# Editing a minibinder against MJ0614

An arginine projects from the N-terminal helix of MJ0614, an uncharacterized protein from Methanocaldococcus jannaschii, and pairs with glutamates on a 77-residue minibinder. The rest of the site includes that helix's hydrophobic face and a nearby loop of mixed acidic and nonpolar residues.

Target sequence: MVMFMVFRILGRMTKIEKEIKEEEAKYDLIIKNEAKIEPIVAEEDMEFKQGDIKPIRIKKIKIPPMSVLLICPYGRHRVGHVVAVGEEVPMPIDVEREVDMAMFACGFEGEVKKGDLIGMLLILAAEKRE

Starting binder: DDLLSLFSPEDRRILQSMSLSELRALRARAFRVTDLVRRTGNKKLKKEFFSPKVQREENGFLALIDKFIAEKEAENQ

Computed backbone of the complex, before any changes:
């Protein structure tokens, strides 16, 4: 029985999507002795009121595949602190990611200016536990 | 080697029967899958997907989708 090419391609896409998602859902990782620290730098000016939690554009940070990310808890800005980084379409851990947005939580009213250091990102190399 | 030679009349009817919005979504999905493979650390998957045979299939698929998108866009003029 001849399988239609369209269905074979759709099946391949589904298989790839599943394999990558299944790997991401498995959190049994080995953290390697390799870490990098990248500055989180604002790419736009933004005003904040006390208690605001909202996104701000940041200078892009390329994340290697199989990396665990941590926001360093030592504050780098008077106005607030980065609580998460992200990109428009969330990507699984086993692909290269490019973060260009930070969720910024404001503790004091003020302004973040383009070029301000607003946090540090710790990038830990990992591999999948068998 | 003609890209359409990989796709039977039945394959073409399947894609032609899809709406403009469905074709656009399928196109976006195909690009998203390619990007996932390009970015993955899985070297075996990357080598297999970017092999000449698989890439010919993917390119033909996108070419057919783009053809039917263009036809449906012309119908909406």
């Amino acid at each position: 029985m001849v399988m239609f090419m369209v269905f074979r391609i759709l099946g391949r896409m589904t298989k790839i999507e599943k394999e990558i998602k299944e790997e991401e859902a498995k959190y049994d990782l080995i953290i390697k002795n390799e870490a990098k620290i990248e500055p989180i730098v604002a790419e736009e000016d933004m005003e904040f009121k006390q208690g605001d939690i909202k996104p701000i554009r940041i200078k892009k940070i390329k994340i290697p595949p199989m990396s665990v990310l941590l926001i360093c808890p030592y504050g780098r800005h008077r106005v607030g602190h980065v609580v998460a980084v992200g990109e428009e379409v969330p990507m699984p851990i086993d692909v290269e990611r490019e973060v260009d947005m930070a969720m910024f939580a404001c503790g004091f009213e003020g302004e973040v200016k383009k070029g301000d250091l607003i946090g540090m990102l710790l990038i830990l190399a990992a591999e999948k536990r068998e | 080697d003609d890209l359409l030679s990989l796709f039977s009349p039945e394959d073409r009817r399947i894609l032609q029967s899809m709406s403009l919005s469905e074709l656009r979504a399928l196109r976006a999905r195909a690009f998203r899958v390619t990007d996932l493979v390009r970015r993955t650390g899985n070297k075996k998957l990357k080598k297999e997907f970017f092999s000449p045979k698989v890439q010919r299939e993917e390119n033909g698929f996108l070419a057919l989708i783009d053809k039917f998108i263009a036809e449906k866009e012309a119908e909406n003029q």

The binder's first and third helices meet the early part of the target helix, while its second helix reaches both the helix and the loop. Each set of edits is made on the working design, the best binder so far, and compared with it. Every structure here, and every gain, loss or tie, is a computed estimate rather than a measurement.

## 1. Leu6 and Ile14

The first design puts methionine in place of Leu6, which grazes target Met5, and lysine in place of Ile14, which rests on target Phe7. It scores level with the starting binder, which remains the working design. Met6 settles against target Met5 and Lys14 against Met3, but binder Glu10 and Asp11 lose target Phe4, so gains and losses may cancel.

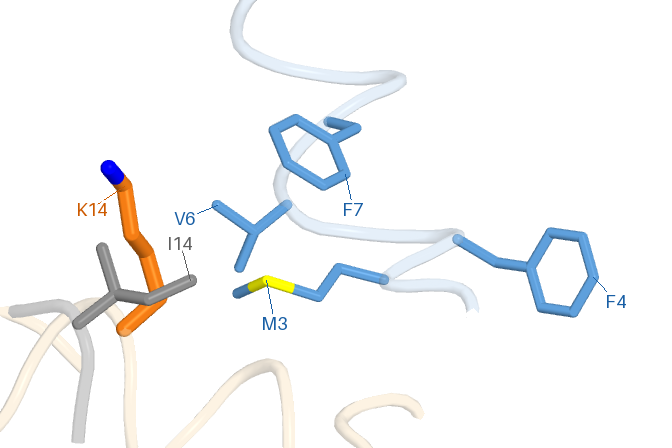
Lysine in place of Ile14, with the old side chain gray, the new one orange, and target Met3, Phe4, Val6 and Phe7 blue. These views use one predicted model apiece and draw its polar contacts as dashes; the description keeps to bonds found in a majority of the models.

## 2. Lys44 and Phe49

The binder's loop takes isoleucine in place of Lys44, which has no steady partner, and aspartate in place of Phe49, which covers target Ile16. The design is predicted to bind worse and is dropped. No reliable pose emerges, so contacts cannot show which edit is responsible.

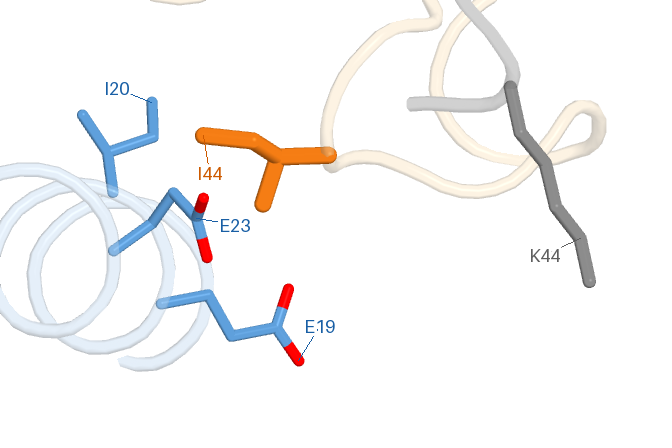
Isoleucine in place of Lys44 near target Glu19, Ile20 and Glu23, with the old binder overlaid on the new pose.

## 3. Asp35, Leu36 and Phe49

This design has glutamate in place of Asp35, isoleucine in place of Leu36 and aspartate in place of Phe49. Asp35 has no lasting contact, Leu36 touches target Ile20 and Met91, and Phe49 touches Ile16. The combination is predicted to bind better and becomes the working design.

Glu35 reaches target Met91, and Ile36 adds Pro92 to leucine's partners. Asp49 stays against target Ile16 and forms a salt bridge with Lys15, though it lies near the like-charged Glu19. Fuller coverage of the target loop may help, but no edit can be credited alone.

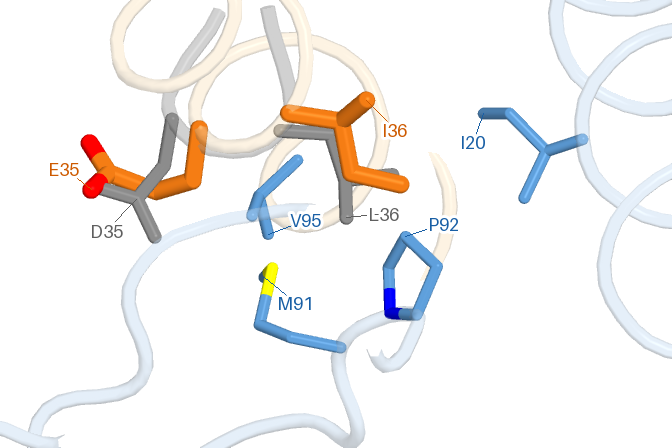
Isoleucine in place of Leu36 and glutamate in place of Asp35, with target Ile20, Met91, Pro92 and Val95.

## 4. Lys44

Asparagine goes in place of Lys44, which now touches target Glu23 and pairs with Asp94. Predicted affinity is about the same, and the edit is not kept. Asn44 finds no steady partner, but binder Lys43 forms a salt bridge with target Glu96, perhaps compensating.

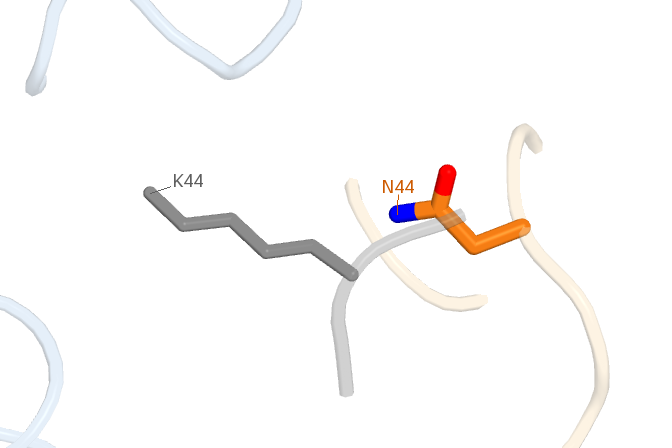
Asparagine in place of Lys44, with the old binder overlaid on the new pose and no target residue close enough to draw.

## 5. Leu26 and Phe31

Next come glycine in place of Leu26, which brushes target Leu10, and tyrosine in place of Phe31, which lies on target Glu88 and Val89. The result is a tie in silico, so the working design stands. Gly26 makes no steady contact, while Tyr31 keeps both partners. Apparently the leucine contributes little and either aromatic ring serves.

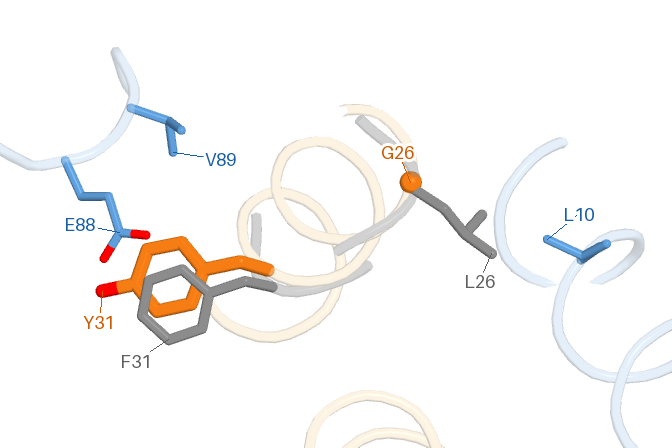
Tyrosine in place of Phe31 and glycine in place of Leu26, with target Leu10, Glu88 and Val89.

## 6. Val54

With alanine in place of Val54, which leans on target Arg12, the design scores about the same and is set aside. Alanine still touches the arginine, suggesting that valine's extra bulk is dispensable.

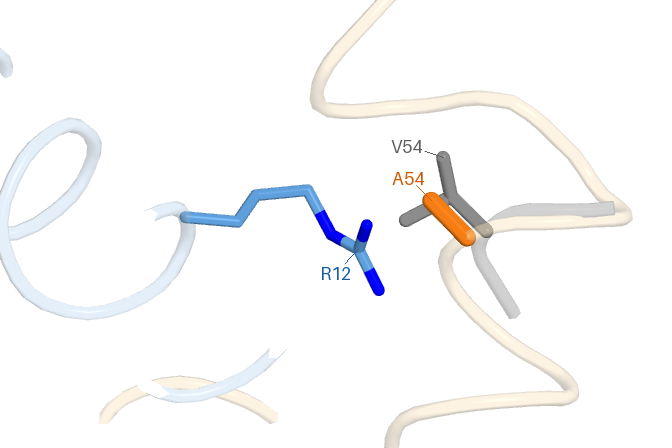
Alanine in place of Val54, beside target Arg12.

## 7. Arg39

Histidine goes in place of Arg39, which forms a salt bridge with target Glu87, lies along Met91 and Val95, and hydrogen-bonds to the Glu96 backbone. The edit is expected to reduce affinity sharply and is rejected. The binder can no longer be placed with confidence. Shorter and mostly uncharged, histidine probably cannot reproduce arginine's hold on this acidic loop.

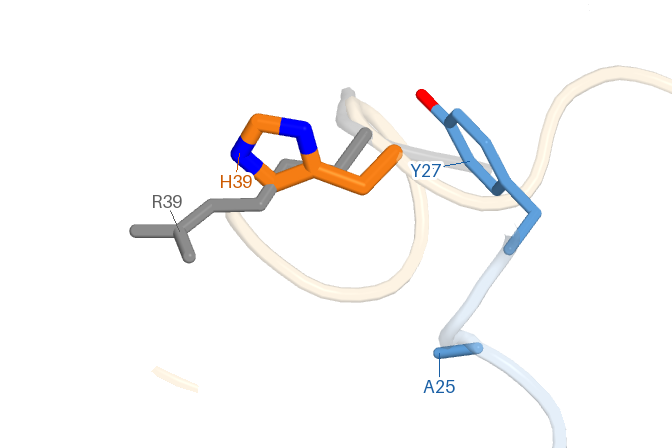
Histidine in place of Arg39, with target Ala25 and Tyr27 and the old binder overlaid on the new pose.

## 8. Thr40 and Val54

Alanine goes in place of both Thr40, which skims target Val95, and Val54, which contacts target Arg12. Predicted binding hardly moves, and neither edit is retained. Ala40 sits against Val95, and Ala54 touches Arg12 and hydrogen-bonds to it through the binder backbone. Small side chains seem adequate at both positions.

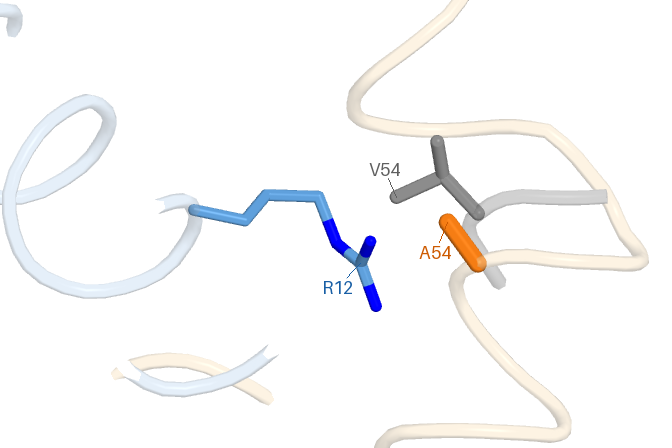
Alanine in place of Val54, shown with target Arg12.

## 9. Ile14

This design has alanine in place of Ile14, which nestles among target Phe4, Val6 and Phe7. It scores on a par with the working design, which stays. Ala14 holds none of those contacts, so this packing seems less important than it looks.

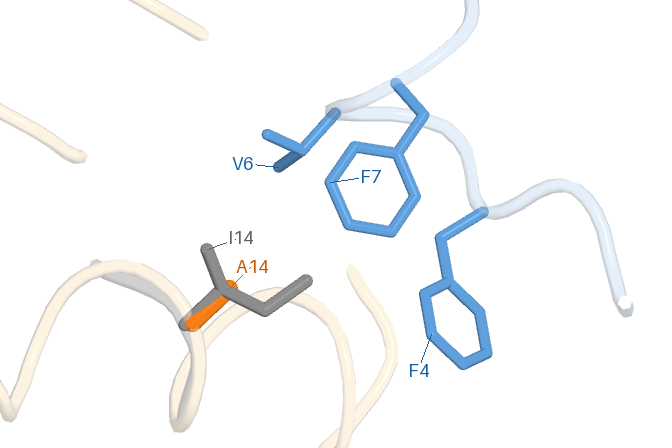
Alanine in place of Ile14, with target Phe4, Val6 and Phe7.

## 10. Val54

Aspartate goes in place of Val54, the nonpolar neighbour of target Arg12. The design slightly outperforms the working design in silico and replaces it. Asp54 keeps the packing and adds a backbone hydrogen bond and a salt bridge to Arg12. Since alanine makes that hydrogen bond in design 8 without evident benefit, the complementary charge is the likelier cause.

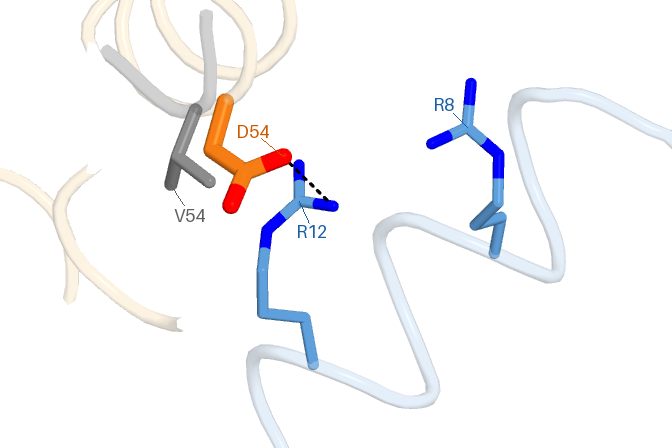
Aspartate in place of Val54, with target Arg8 and Arg12.

## 11. Glu10 and Arg29

The edits are tryptophan in place of Glu10, which touches target Phe4, and isoleucine in place of Arg29, which lies on target Met13, hydrogen-bonds to Thr14 and pairs with Glu17. Together they are predicted to destabilize the complex greatly, and both are discarded. The pose is too uncertain to read. Isoleucine cannot make arginine's polar bonds, but the bulky tryptophan may share the blame.

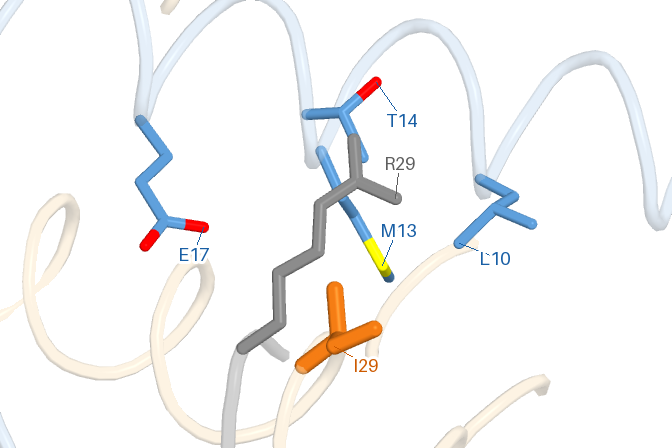
Isoleucine in place of Arg29, with target Leu10, Met13, Thr14 and Glu17.

## 12. Arg39

Lysine goes in place of Arg39, whose target partners are Glu87, Met91, Val95, Glu98 and the Glu96 backbone. The design scores below the working design, so arginine stays. Lys39 retains Val95 and the backbone hydrogen bond but loses the Glu87 salt bridge, along with Met91 and Glu98. Taken with histidine's result, this suggests that the loop needs arginine's reach and broad guanidinium group as well as its charge.

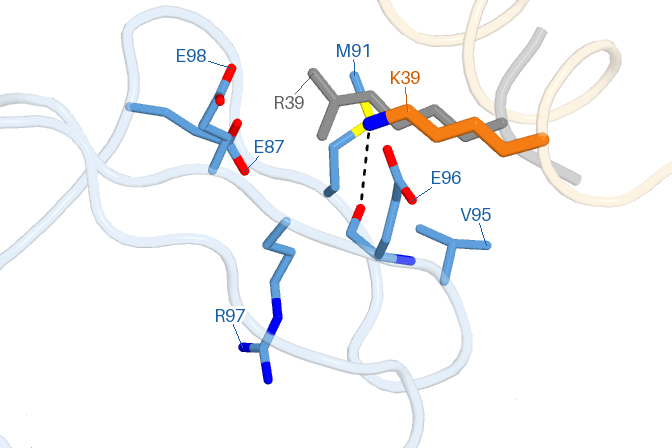
Lysine in place of Arg39, with target Glu87, Met91, Val95, Glu96 and Glu98.

## 13. Asp11 and Glu35

Here the binder has methionine in place of Asp11 and phenylalanine in place of Glu35. Asp11 touches target Phe4 and hydrogen-bonds to the backbone of Met5 and Val6, while Glu35 rests on target Met91. The pair is predicted to bind far worse and is dropped. No dependable pose results. Aspartate plausibly caps the start of the target helix, which methionine cannot do, although the phenylalanine may also be costly.

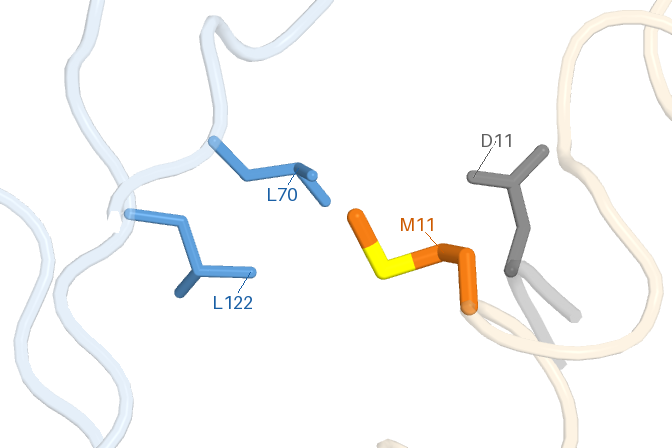
Methionine in place of Asp11, with target Leu70 and Leu122 and the old binder overlaid on the new pose.

## 14. Ala30

Methionine in place of Ala30, which touches target Met13, leaves expected affinity essentially unchanged and is not adopted. The longer side chain also reaches target Ile9, but binder Arg29 loses its hydrogen bond to target Thr14, possibly offsetting the gain.

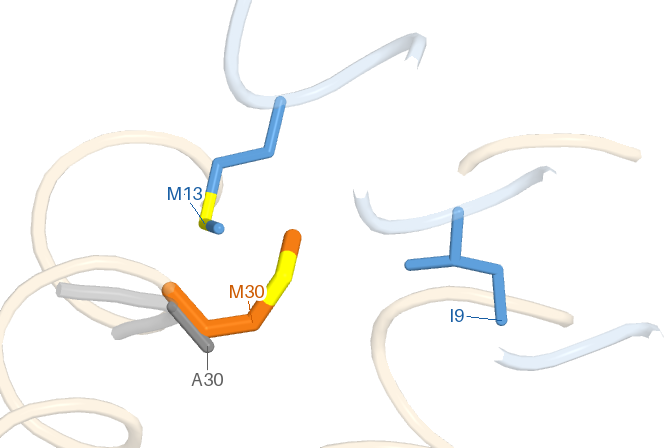
Methionine in place of Ala30, with target Ile9 and Met13.

## 15. Asp54 and Phe61

This design puts tyrosine in place of Asp54, a salt-bridge partner of target Arg12, and valine in place of Phe61, which spans target Val6, Ile9, Leu10 and Met13. It underperforms in silico by a wide margin and is rejected. Tyr54 still contacts Arg12 but lacks the charge pairing, and Val61 reaches only Ile9 and Leu10. Underfilling this hydrophobic patch is a likely cost, though the edits are not tested separately.

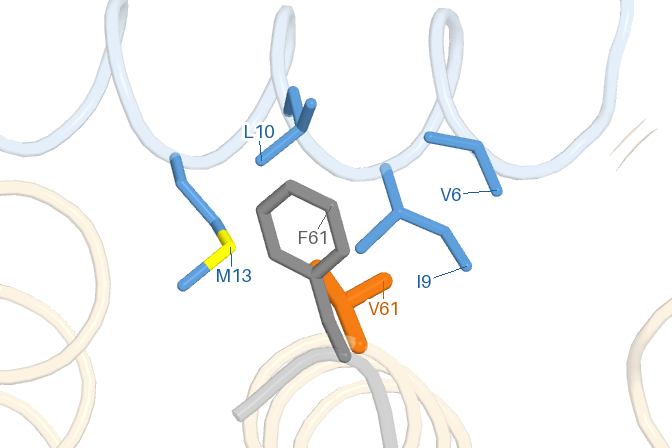
Valine in place of Phe61, with target Val6, Ile9, Leu10 and Met13.

## 16. Val37 and Asp49

Isoleucine goes in place of Val37, which grazes target Ile16, and glutamine in place of Asp49, which pairs with target Lys15 but sits near Glu19. The edits are expected to enhance affinity slightly, and both enter the working design.

Neither new side chain has a steady partner. Instead, binder Leu45 meets target Ile16, binder Lys46 pairs with target Glu23, and the backbone of binder Lys47 hydrogen-bonds to target Glu19. Removing a negative charge may let the binder's loop settle against this acidic stretch, though Ile37 could contribute.

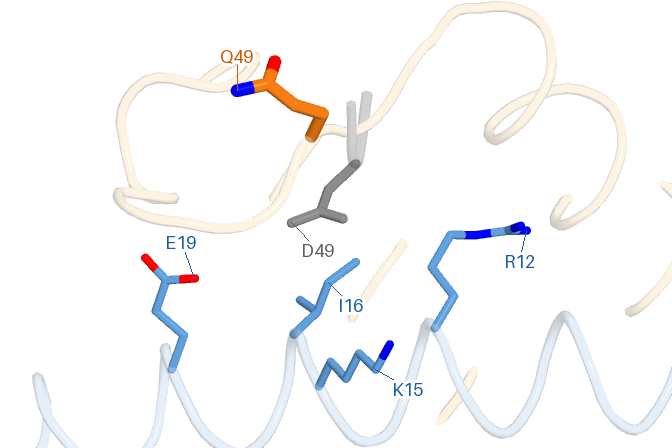
Glutamine in place of Asp49, with target Arg12, Lys15, Ile16 and Glu19.

## 17. Phe31

Arginine goes in place of Phe31, whose ring covers target Glu88 and Val89. The design is predicted to bind worse, so phenylalanine remains. Arg31 touches Val89 and pairs with Glu88, but binder Arg27 loses its own salt bridge to that glutamate. The edit seems to trade one ion pair for another while giving up aromatic packing.

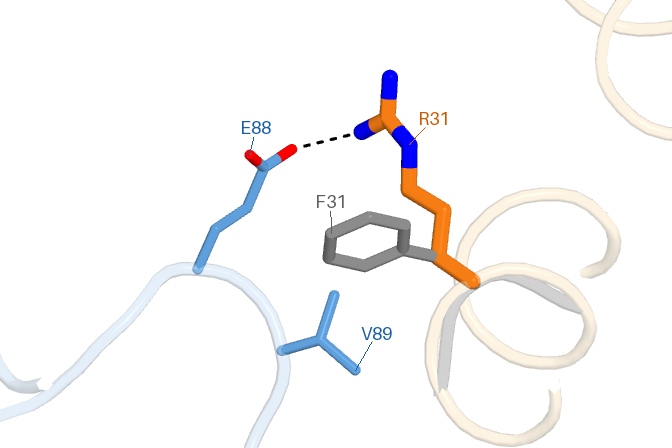
Arginine in place of Phe31, with target Glu88 and Val89.

## What this target wants from a binder

Design 16 is the best overall, differing from the start by Glu35, Ile36, Ile37, Gln49 and Asp54. It is predicted to bind far better than the starting binder, with moderate confidence in the modelled interface.

Final binder: DDLLSLFSPEDRRILQSMSLSELRALRARAFRVTEIIRRTGNKKLKKEQFSPKDQREENGFLALIDKFIAEKEAENQ

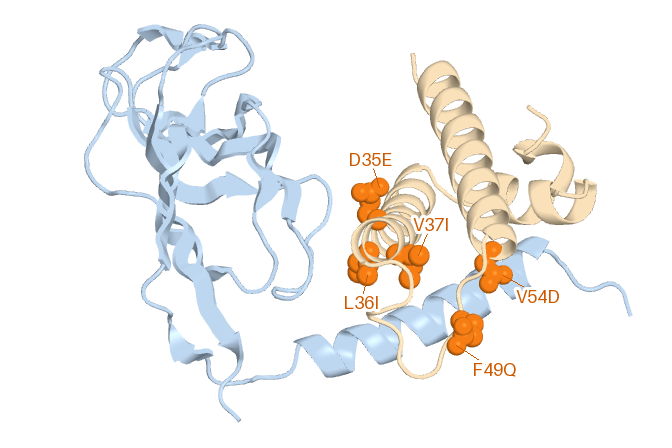
The final complex, with the target pale blue, the binder pale orange and the side chains that differ from the start as orange spheres.

At the target's acidic loop, the predictions favor arginine at binder position 39, where neither histidine nor lysine substitutes. They also favor an aromatic ring over arginine at position 31. Binder Ile36 bridges target Ile20, Met91 and Pro92, though its benefit appears only alongside other edits.

Along the target helix, the predictions modestly favor aspartate at binder position 54, joining binder Glu57 and Glu58 around target Arg12. They also support keeping a backbone-bonding aspartate at binder position 11, an arginine at 29 facing target Glu17, and a large hydrophobic ring at 61, although this evidence comes from paired edits. A neutral polar residue at 49 may suit the neighbourhood of target Glu19.

Binder positions 6, 14, 26, 30 and 40 tolerate the replacements tried without predicted gain. The edits to avoid, by these predictions, are those that remove the polar anchors, shrink the ring on the hydrophobic patch, or add a charge that competes for a partner already paired.